# Side-chain changes in a nanobody designed against a bacterial N-acetyltransferase

The starting design was a 113-residue nanobody lying across a helix and neighbouring loops of a bacterial N-acetyltransferase. All structures and outcomes were computed rather than measured, so the effects on binding may be mistaken.

Target sequence: MPVIDYVFRAAQSCEVAEIFGLYVERVRWMDENNINQWNTTGYLERYPVSYYKEQCELGTLYILLNANDGKLAGAVVLYQSDDRWLDKADVPAYYIHNLVTAPGVKGAGVRIIEESERLGIEHGKHCMRLDCAEDNIYLNEYYASKGYVEAGRCKDGLYVGIRREKRLPVIISRL

Starting nanobody: DVQLQASGGGSVQAGGSLRLSCVASQNISMRNTFGWYRQVPGSQRERVALIHGGDVNYAGSVEGRFTISRDNAKNSIYLQMNNLKPEDSAVYYCRARSRGEYWGQGTQVTVSS

Predicted starting complex, target first:
């Protein structure tokens, strides 16, 4: 039974260049496989290495590491607020952004989502939230399969997204 | 494009306080990173503080003395600077990151010993 031990933690400054490499490789992979997503939307221009450096400094950039060999398996940015959700901003939440996995690491994306949800529970969040482009069938099906239910639409210029959320178990502290 | 106008600089004695303001020409988005940077002639521009949504970060040299904040209704980012030291003297710049970088004009802060 292959059980891979992972560590999920905030990134360190010295790791940012390697983390950015995951996004560069994912964009290259999309070009090589004739997929039109991050590679055709200017993703690396919108989220350059300096963006991830800033998120690391802000403490919002998290990584998944293989505990056995220390190899980077993926990354995610977890915001604590998002103006696409102002109508529901009174509910404490983490907002999932920039989720990426290393090539060939099966199940890393699921594990990052699970670890992010665990972190949300530990930090008193009631929901996990995100949005996907409405025309990205793969991502919408992917998050729906993880229990992220549709919570309306959002617009940002030409971008039209489907907002998705998953309620977290609430830790009730009774003293 | 975002235009940024920084103000609130001036001269103070060591131990004094100043509040810098940065007004954006467009609505401030929680999905953008805003910050304050400073530069002494002959040196590189250095990060002082960042804000992104409700998350903040400070350079170690100013932590505990400076506070970054924002007021979305006024399209403004602030830097409250307390217990100022002569080494805080610099030109201070506000900055916004979205698809690109946008910088305000600098405002001079001078702290005399």
């Amino acid at each position: 039974m292959p059980v891979i031990d992972y560590v999920f933690r905030a990134a360190q400054s010295c790791e940012v260049a390697e983390i950015f490499g995951l996004y560069v490789e994912r964009v290259r992979w999309m070009d090589e496989n004739n997929i039109n997503q991050w590679n055709t939307t200017g993703y690396l221009e919108r989220y350059p290495v300096s963006y991830y450096k800033e998120q690391c400094e802000l403490g919002t950039l998290y990584i998944l590491l293989n505990a056995n060999d220390g190899k980077l398996a993926g990354a995610v940015v977890l915001y604590q607020s998002d103006d696409r959700w102002l109508d529901k901003a009174d509910v404490p939440a983490y907002y999932i952004h920039n989720l990426v996995t290393a090539p060939g690491v099966k199940g890393a994306g699921v594990r990052i989502i699970e670890e992010s949800e665990r972190l949300g529970i530990e930090h008193g969040k009631h929901c996990m939230r995100l949005d996907c482009a409405e025309d990205n069938i793969y991502l919408n099906e992917y998050y729906a399969s993880k229990g992220y239910v549709e919570a309306g639409r959002c617009k940002d210029g030409l971008y039209v997204g489907i907002r998705r959320e998953k309620r977290l178990p609430v830790i009730i502290s009774r003293l | 494009d975002v235009q940024l106008q920084a103000s609130g600089g001036g001269s103070v004695q060591a131990g004094g306080s100043l509040r810098l303001s940065c007004v954006a020409s467009q609505n401030i988005s929680m999905r953008n990173t805003f910050g304050w940077y400073r530069q002494v002639p002959g040196s590189q521009r250095e990060r002082v503080a960042l804000i992104h949504g409700g998350d903040v970060n400070y350079a170690g040299s100013v932590e505990g003395r400076f506070t970054i904040s924002r007021d979305n209704a006024k399209n403004s980012i602030y830097l409250q600077m307390n217990n100022l030291k002569p080494e805080d003297s610099a030109v201070y710049y506000c900055r916004a990151r979205s698809r690109g970088e946008y910088w305000g004009q600098g405002t001079q802060v001078t702290v005399s010993s």

Numbering is sequential along each chain, not by an antibody scheme. The binder's CDR2 covered the helix bearing target Glu54, Glu57 and Leu58, while CDR1 reached the loop around target Asp82 and Asp83. Binder Arg95 and Arg97 formed salt bridges with target Glu54, and framework Arg47 with target Glu57. Each variant was made from, and compared with, the current lead, initially this design.

## L50K + N57D

Binder Leu50 rested against target Glu54, Glu57 and Leu58; binder Asn57 met the latter two and hydrogen-bonded to the Glu57 backbone. The predicted effect was strongly negative, and no reliable pose emerged. Charges beside target Leu58 may have been costly to bury.

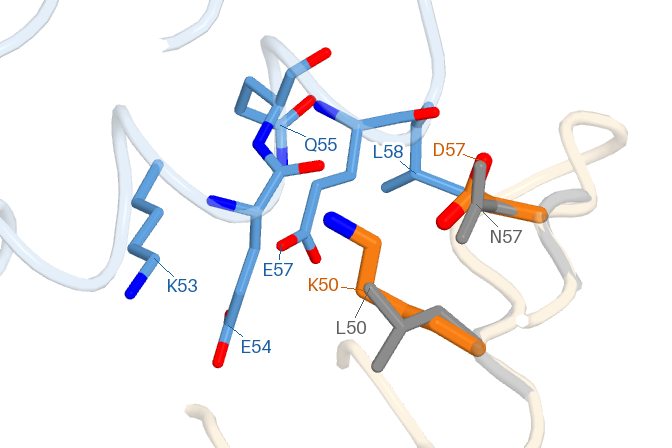
L50K + N57D laid onto the earlier pose near target Glu54, Glu57 and Leu58, with old side chains gray, new ones orange and target residues blue. Dashes in these pictures mark polar contacts in a single prediction; a bond that most other predictions lack is treated as absent in the text.

## H52Q + N57S

Binder His52 hydrogen-bonded to target Gln55 and leaned on Leu58 and Tyr79, while binder Asn57 held the target Glu57 backbone. This variant came out far ahead in the prediction and became the current lead. Gln52 and Ser57 preserved both hydrogen bonds, and binder Arg31 gained contact with target Tyr79. Flexible glutamine or compact serine may have fitted more easily, but their contributions were not separated.

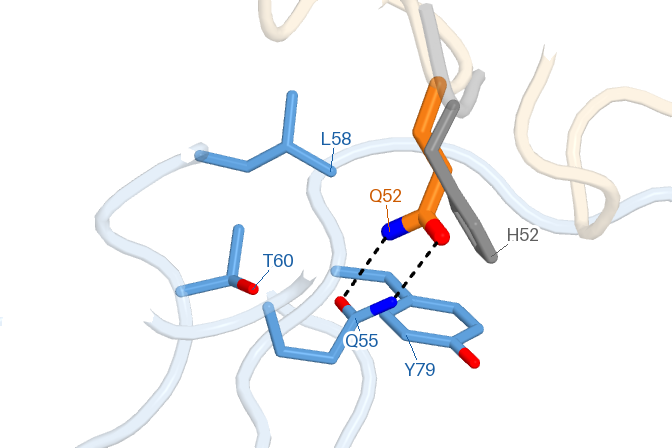
H52Q beside target Gln55, Leu58 and Tyr79.

## L50W

Binder Leu50 sat among target Glu54, Glu57 and Leu58. Tryptophan was predicted to be severely damaging. It retained the glutamates but lost target Leu58, suggesting that the broad ring could not reproduce the nonpolar fit between the leucines.

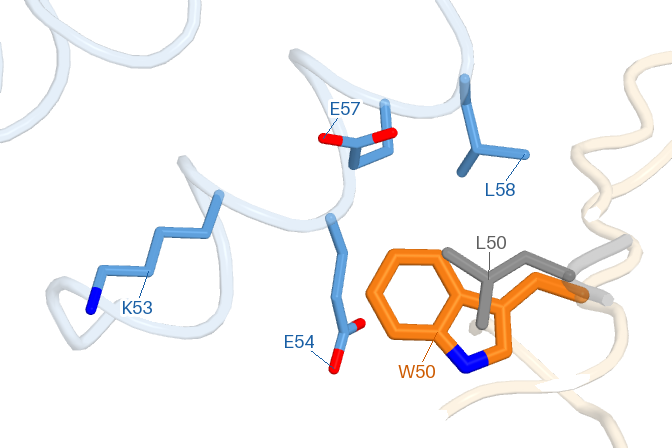
L50W beside target Glu54, Glu57 and Leu58.

## D55Y + S57G

Binder Asp55 lay against target Leu58 and Thr60 and hydrogen-bonded to Gln80; binder Ser57 bonded to the target Glu57 backbone. The variant was predicted to bind far more weakly. Tyr55 additionally reached target Tyr79, but both hydrogen bonds disappeared, and the extra surface apparently did not compensate.

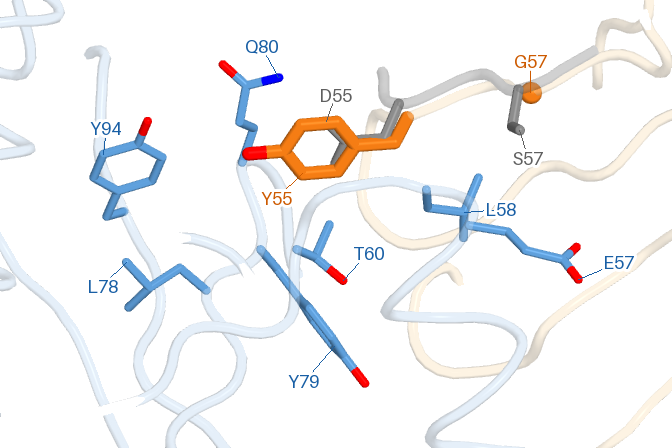
D55Y + S57G among target Glu57, Leu58, Thr60, Tyr79 and Gln80.

## S29E + R31E

Binder Ser29 hydrogen-bonded to target Asp83. Binder Arg31 paired with target Asp82 and bonded to His97, although it lay near the like charges of Arg46 and Arg84. The changes were predicted to destabilize the complex. Glu29 met target Leu86 instead, and Glu31 only grazed Asp83. The acidic loop probably disfavored acidic replacements for its partners.

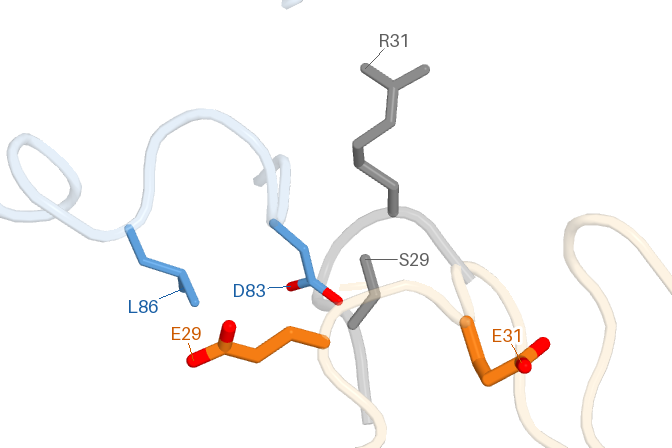
S29E + R31E near target Asp83 and Leu86, with the old binder laid onto the new pose.

## M30L + D55R

Binder Met30 touched target Asp83 and Leu86, and binder Asp55 hydrogen-bonded to target Gln80. The pair came out behind in the prediction. Leu30 made a backbone hydrogen bond to target Asp83. Arg55 exchanged the Gln80 bond for one to the target Leu58 backbone, while binder Leu50 lost Leu58, so the long arginine may have disturbed that patch.

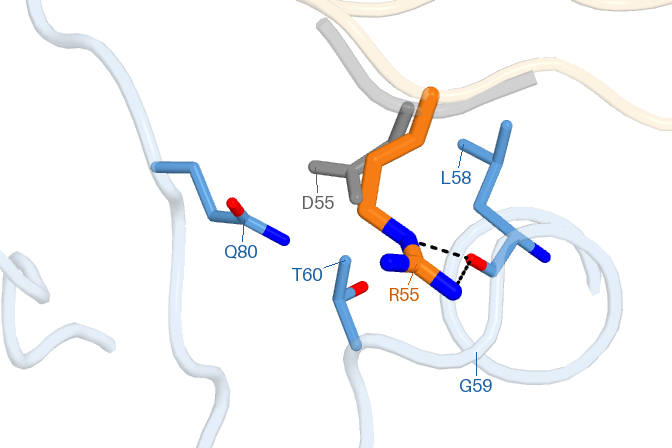
D55R near target Leu58, Thr60 and Gln80.

## M30L

Binder Met30, against target Asp83 and Leu86, was now changed alone. Leucine was predicted to be advantageous and was carried forward. It left target Leu86 and settled along Ser81, Asp82 and Asp83, perhaps fitting the loop more snugly. This implicated D55R in the preceding loss.

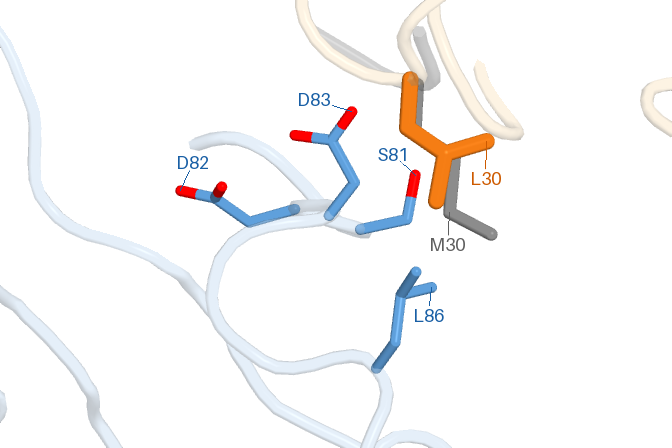
M30L beside target Ser81, Asp82, Asp83 and Leu86.

## L50Q + I51F

Binder Leu50 contacted target Glu54, Glu57 and Leu58, whereas binder Ile51 only brushed Leu58. The prediction put this variant far behind, without a trustworthy pose. Either polarity at position 50 or bulk at 51 could have been responsible.

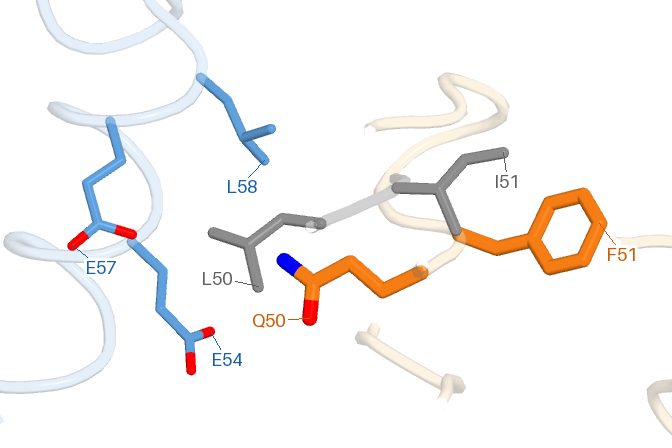
L50Q + I51F near target Glu54, Glu57 and Leu58.

## L30K + L50I

Binder Leu30 lined target Ser81 to Asp83, and binder Leu50 spanned the helix. Much weaker binding was predicted. Lys30 kept only target Asp83, forming a backbone hydrogen bond but no salt bridge. Ile50 kept only target Leu58, hinting that shape mattered there as well as hydrophobicity.

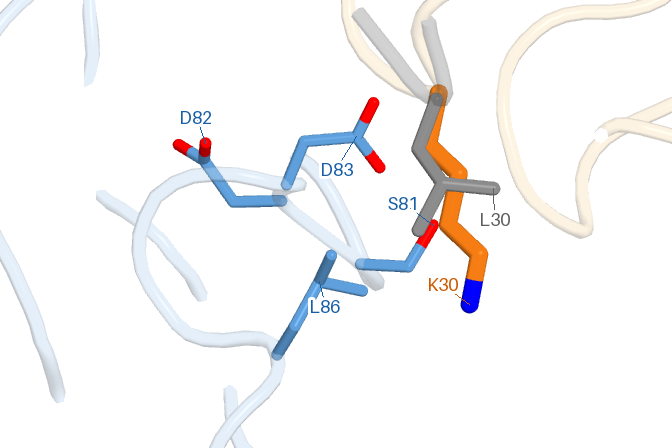
L30K beside target Ser81, Asp82 and Asp83.

## I51S + R97T

Binder Ile51 was marginal to the interface, but binder Arg97 hydrogen-bonded to target Ser50, lay against Tyr51 and paired with Glu54. The changes were predicted to destabilize the complex greatly, and the pose shifted. Ser51 made no lasting contact. Thr97 still met target Tyr51 and hydrogen-bonded to Glu54, but probably lacked the reach and charge to anchor CDR3.

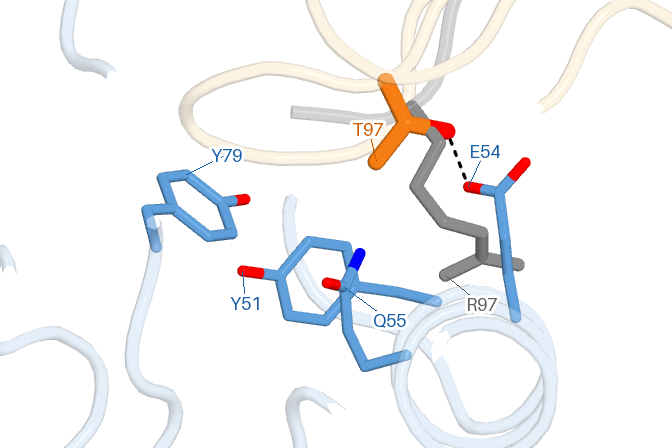
R97T near target Tyr51 and Glu54, with the old binder laid onto the new pose.

## L30R + L50S

Binder Leu30 followed the target's acidic loop, and binder Leu50 covered target Glu54, Glu57 and Leu58. Here the predicted effect was heavily negative. Arg30 met target Asp83 and Leu86 without a salt bridge, while Ser50 scarcely reached target Leu58. Serine was probably too small and polar to cover the helix.

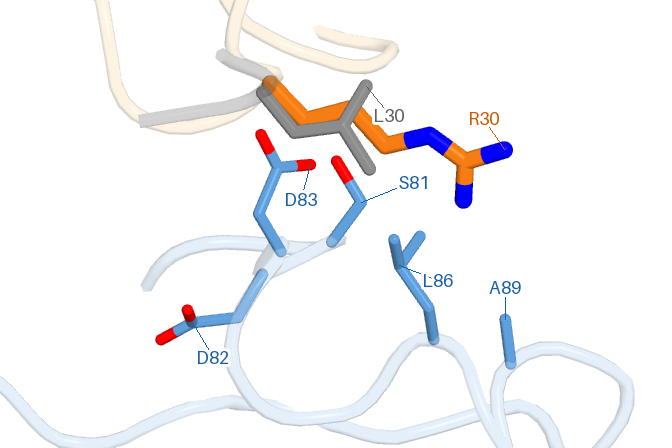
L30R near target Asp82, Asp83 and Leu86.

## L30M + R31G + L50T + S57L

Binder Leu30 and Arg31 engaged the loop around target Asp82, while binder Leu50 and Ser57 held target Glu57 and Leu58. The combination fell far behind in the prediction. Met30 and Gly31 largely disengaged, Thr50 retained only target Leu58, and Leu57 lacked the hydrogen bond to the target backbone. Losses in both regions prevented blaming any single change.

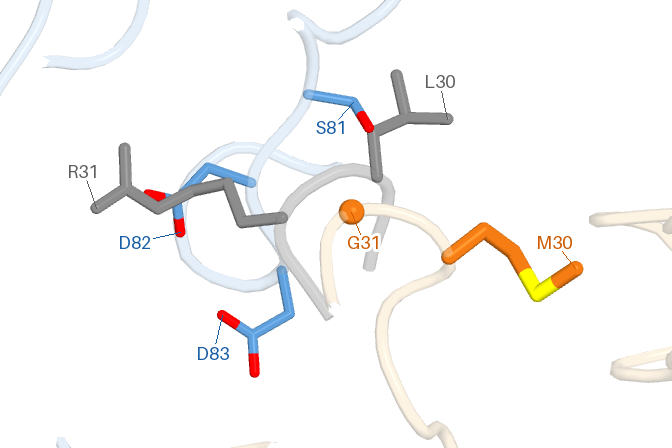
L30M + R31G near target Ser81, Asp82 and Asp83, with the old binder laid onto the new pose.

## T33I + G54I + V56A + Y58Q

Binder Thr33 and Val56 skimmed the target helix, binder Gly54 skimmed target Ser81, and binder Tyr58 had no persistent contact. The variant was predicted to bind more tightly and became the current lead. Ile33 lay against target Tyr51 and Glu54, and Ile54 against target Gln80; Ala56 and Gln58 remained peripheral. Binder Arg47 also gained a salt bridge with target Glu54. The isoleucines plausibly filled spare space, although neither was tested alone.

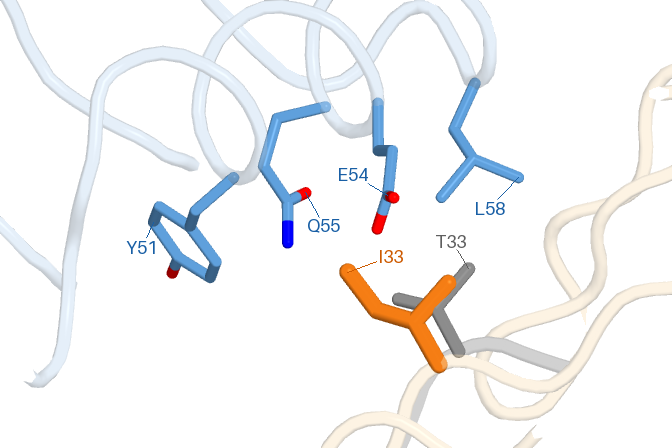
T33I among target Tyr51, Glu54, Gln55 and Leu58.

## L30P

Binder Leu30 touched target Asp82 and Asp83, with a backbone hydrogen bond to the latter. Proline was predicted to be tolerated, making no appreciable difference, and leucine was retained. Pro30 lost the hydrogen bond but lay along target Ser81 to Asp83, suggesting that close nonpolar contact could suffice.

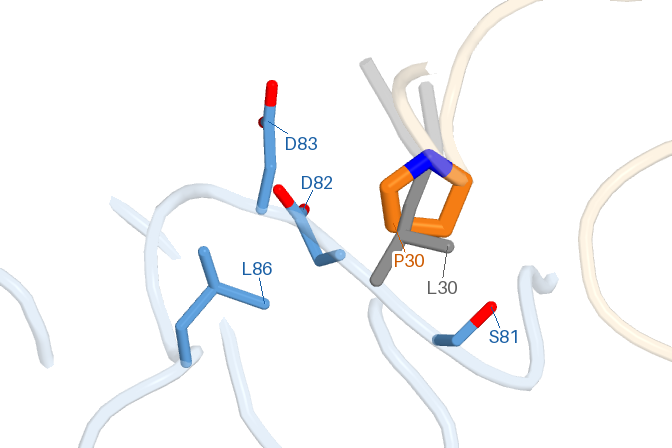
L30P beside target Ser81, Asp82 and Asp83.

## N32D + D55T

Binder Asn32 had no regular partner, while binder Asp55 touched target Thr60 and hydrogen-bonded to Gln80. These changes were predicted to stabilize the complex, and both were kept. Thr55 preserved the bond and met target Leu58, as did binder Ser57. Asp32 lay at the fringe of target Arg46, which binder Arg31 no longer approached. Better coverage of Leu58, reduced repulsion or both may have helped.

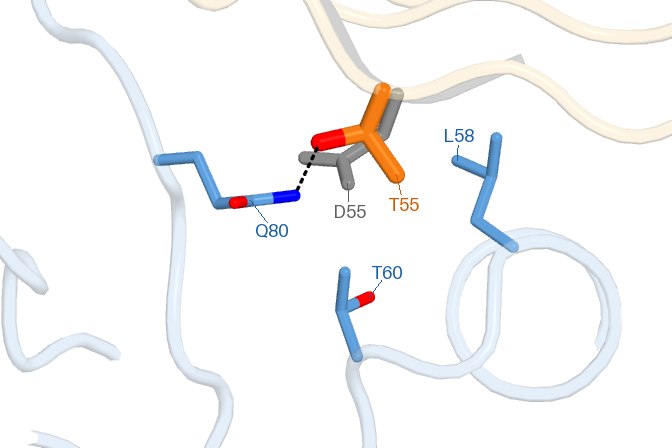
D55T beside target Leu58, Thr60 and Gln80.

## G53R + I54N + S57D + R99M

Binder Gly53 and Ile54 adjoined target Ser81, with Ile54 also against Gln80. Binder Ser57 bonded to the target Glu57 backbone, and binder Arg99 paired with target Asp156. The set was predicted to be highly damaging and yielded no credible pose. Crowding at position 53, an acid beside target Glu57 and removal of the Arg99 charge were all possible causes.

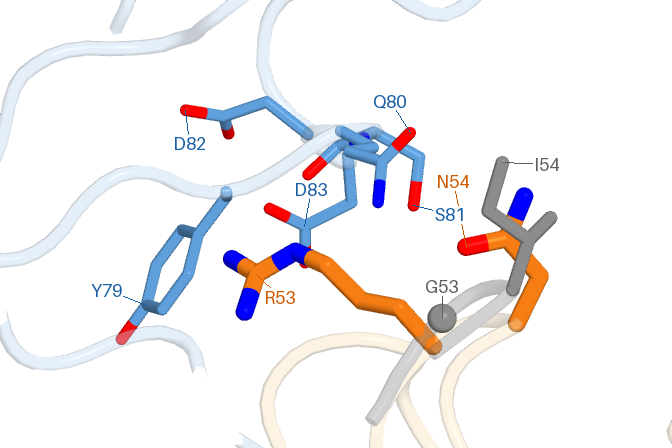
G53R + I54N near target Gln80, Ser81 and Asp82.

## Q52V + R99H

Binder Gln52 hydrogen-bonded to target Gln55 and Tyr79, and binder Arg99 formed a salt bridge with target Asp156. The variant was predicted to bind much more weakly. Val52 touched target Leu58 and Tyr79, and His99 met target Arg46, but these contacts apparently could not replace the lost polar interactions.

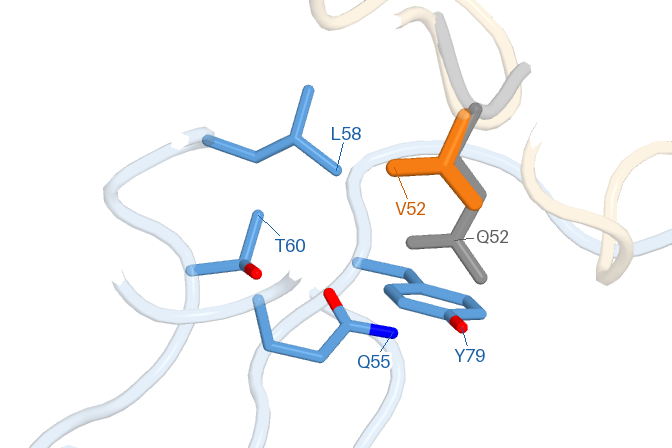
Q52V beside target Gln55, Leu58 and Tyr79.

## I33F + A56P

Binder Ile33 rested on target Tyr51 and Leu58, which binder Ala56 approached only at Leu58, and loosely. The predicted effect was negative. Phe33 additionally reached target Glu54 and Gln55, and Pro56 stayed peripheral, but binder Thr55 lost target Leu58 and binder Ser57 lost its hydrogen bond. The larger ring or the rigid proline may have displaced CDR2.

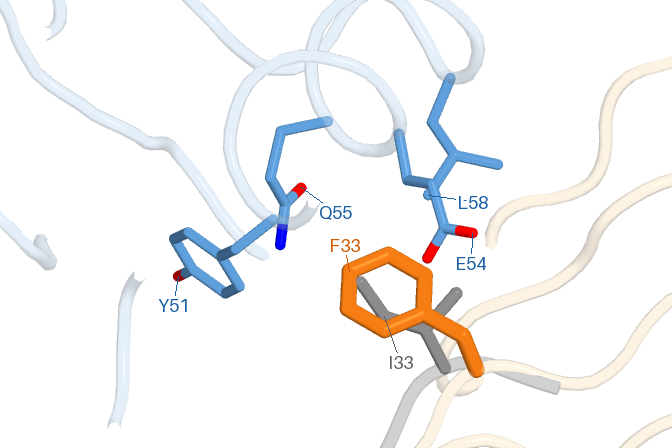
I33F among target Tyr51, Glu54, Gln55 and Leu58.

## The final design and the target's preferences

The best design carried M30L + N32D + T33I + H52Q + G54I + D55T + V56A + N57S + Y58Q. It came out far ahead of the start in the prediction, with a confidently modelled interface.

Final nanobody: DVQLQASGGGSVQAGGSLRLSCVASQNISLRDIFGWYRQVPGSQRERVALIQGITASQAGSVEGRFTISRDNAKNSIYLQMNNLKPEDSAVYYCRARSRGEYWGQGTQVTVSS

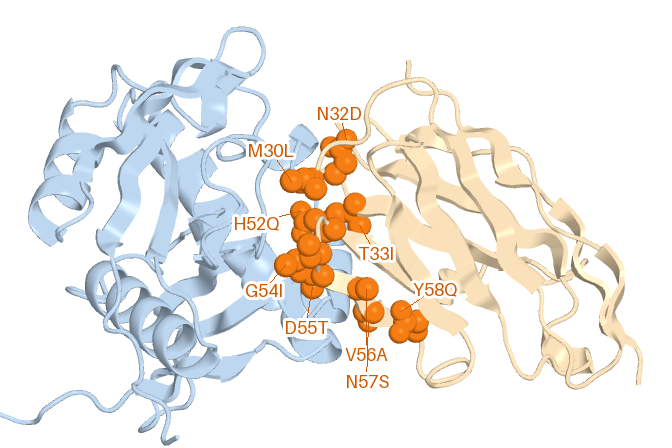
The final complex, with the target pale blue, the binder pale orange and side chains differing from the start as orange spheres.

Around target Leu58, the predictions favored leucine at binder position 50. Every variant replacing it fell far behind, although only tryptophan was tested alone. The preferred surroundings were modest side chains able to hydrogen-bond: binder Gln52 to target Gln55 and Tyr79, Thr55 to target Gln80, and Ser57 to the target Glu57 backbone. Isoleucines at binder positions 33 and 54 added nonpolar contact, and leucine or proline at position 30 suited the target loop.

The predictions also favored keeping partners for the target's acids: binder Ser29 for Asp83, Arg31 for Asp82, Arg47 for Glu57, Arg95 and Arg97 for Glu54, and Arg99 for Asp156, though Arg47 and Arg95 were never varied. On evidence drawn mostly from combined changes, they argued against acids at binder positions 29, 31 and 57, bulky residues at 55, and any added contact that came at the expense of these hydrogen bonds and salt bridges.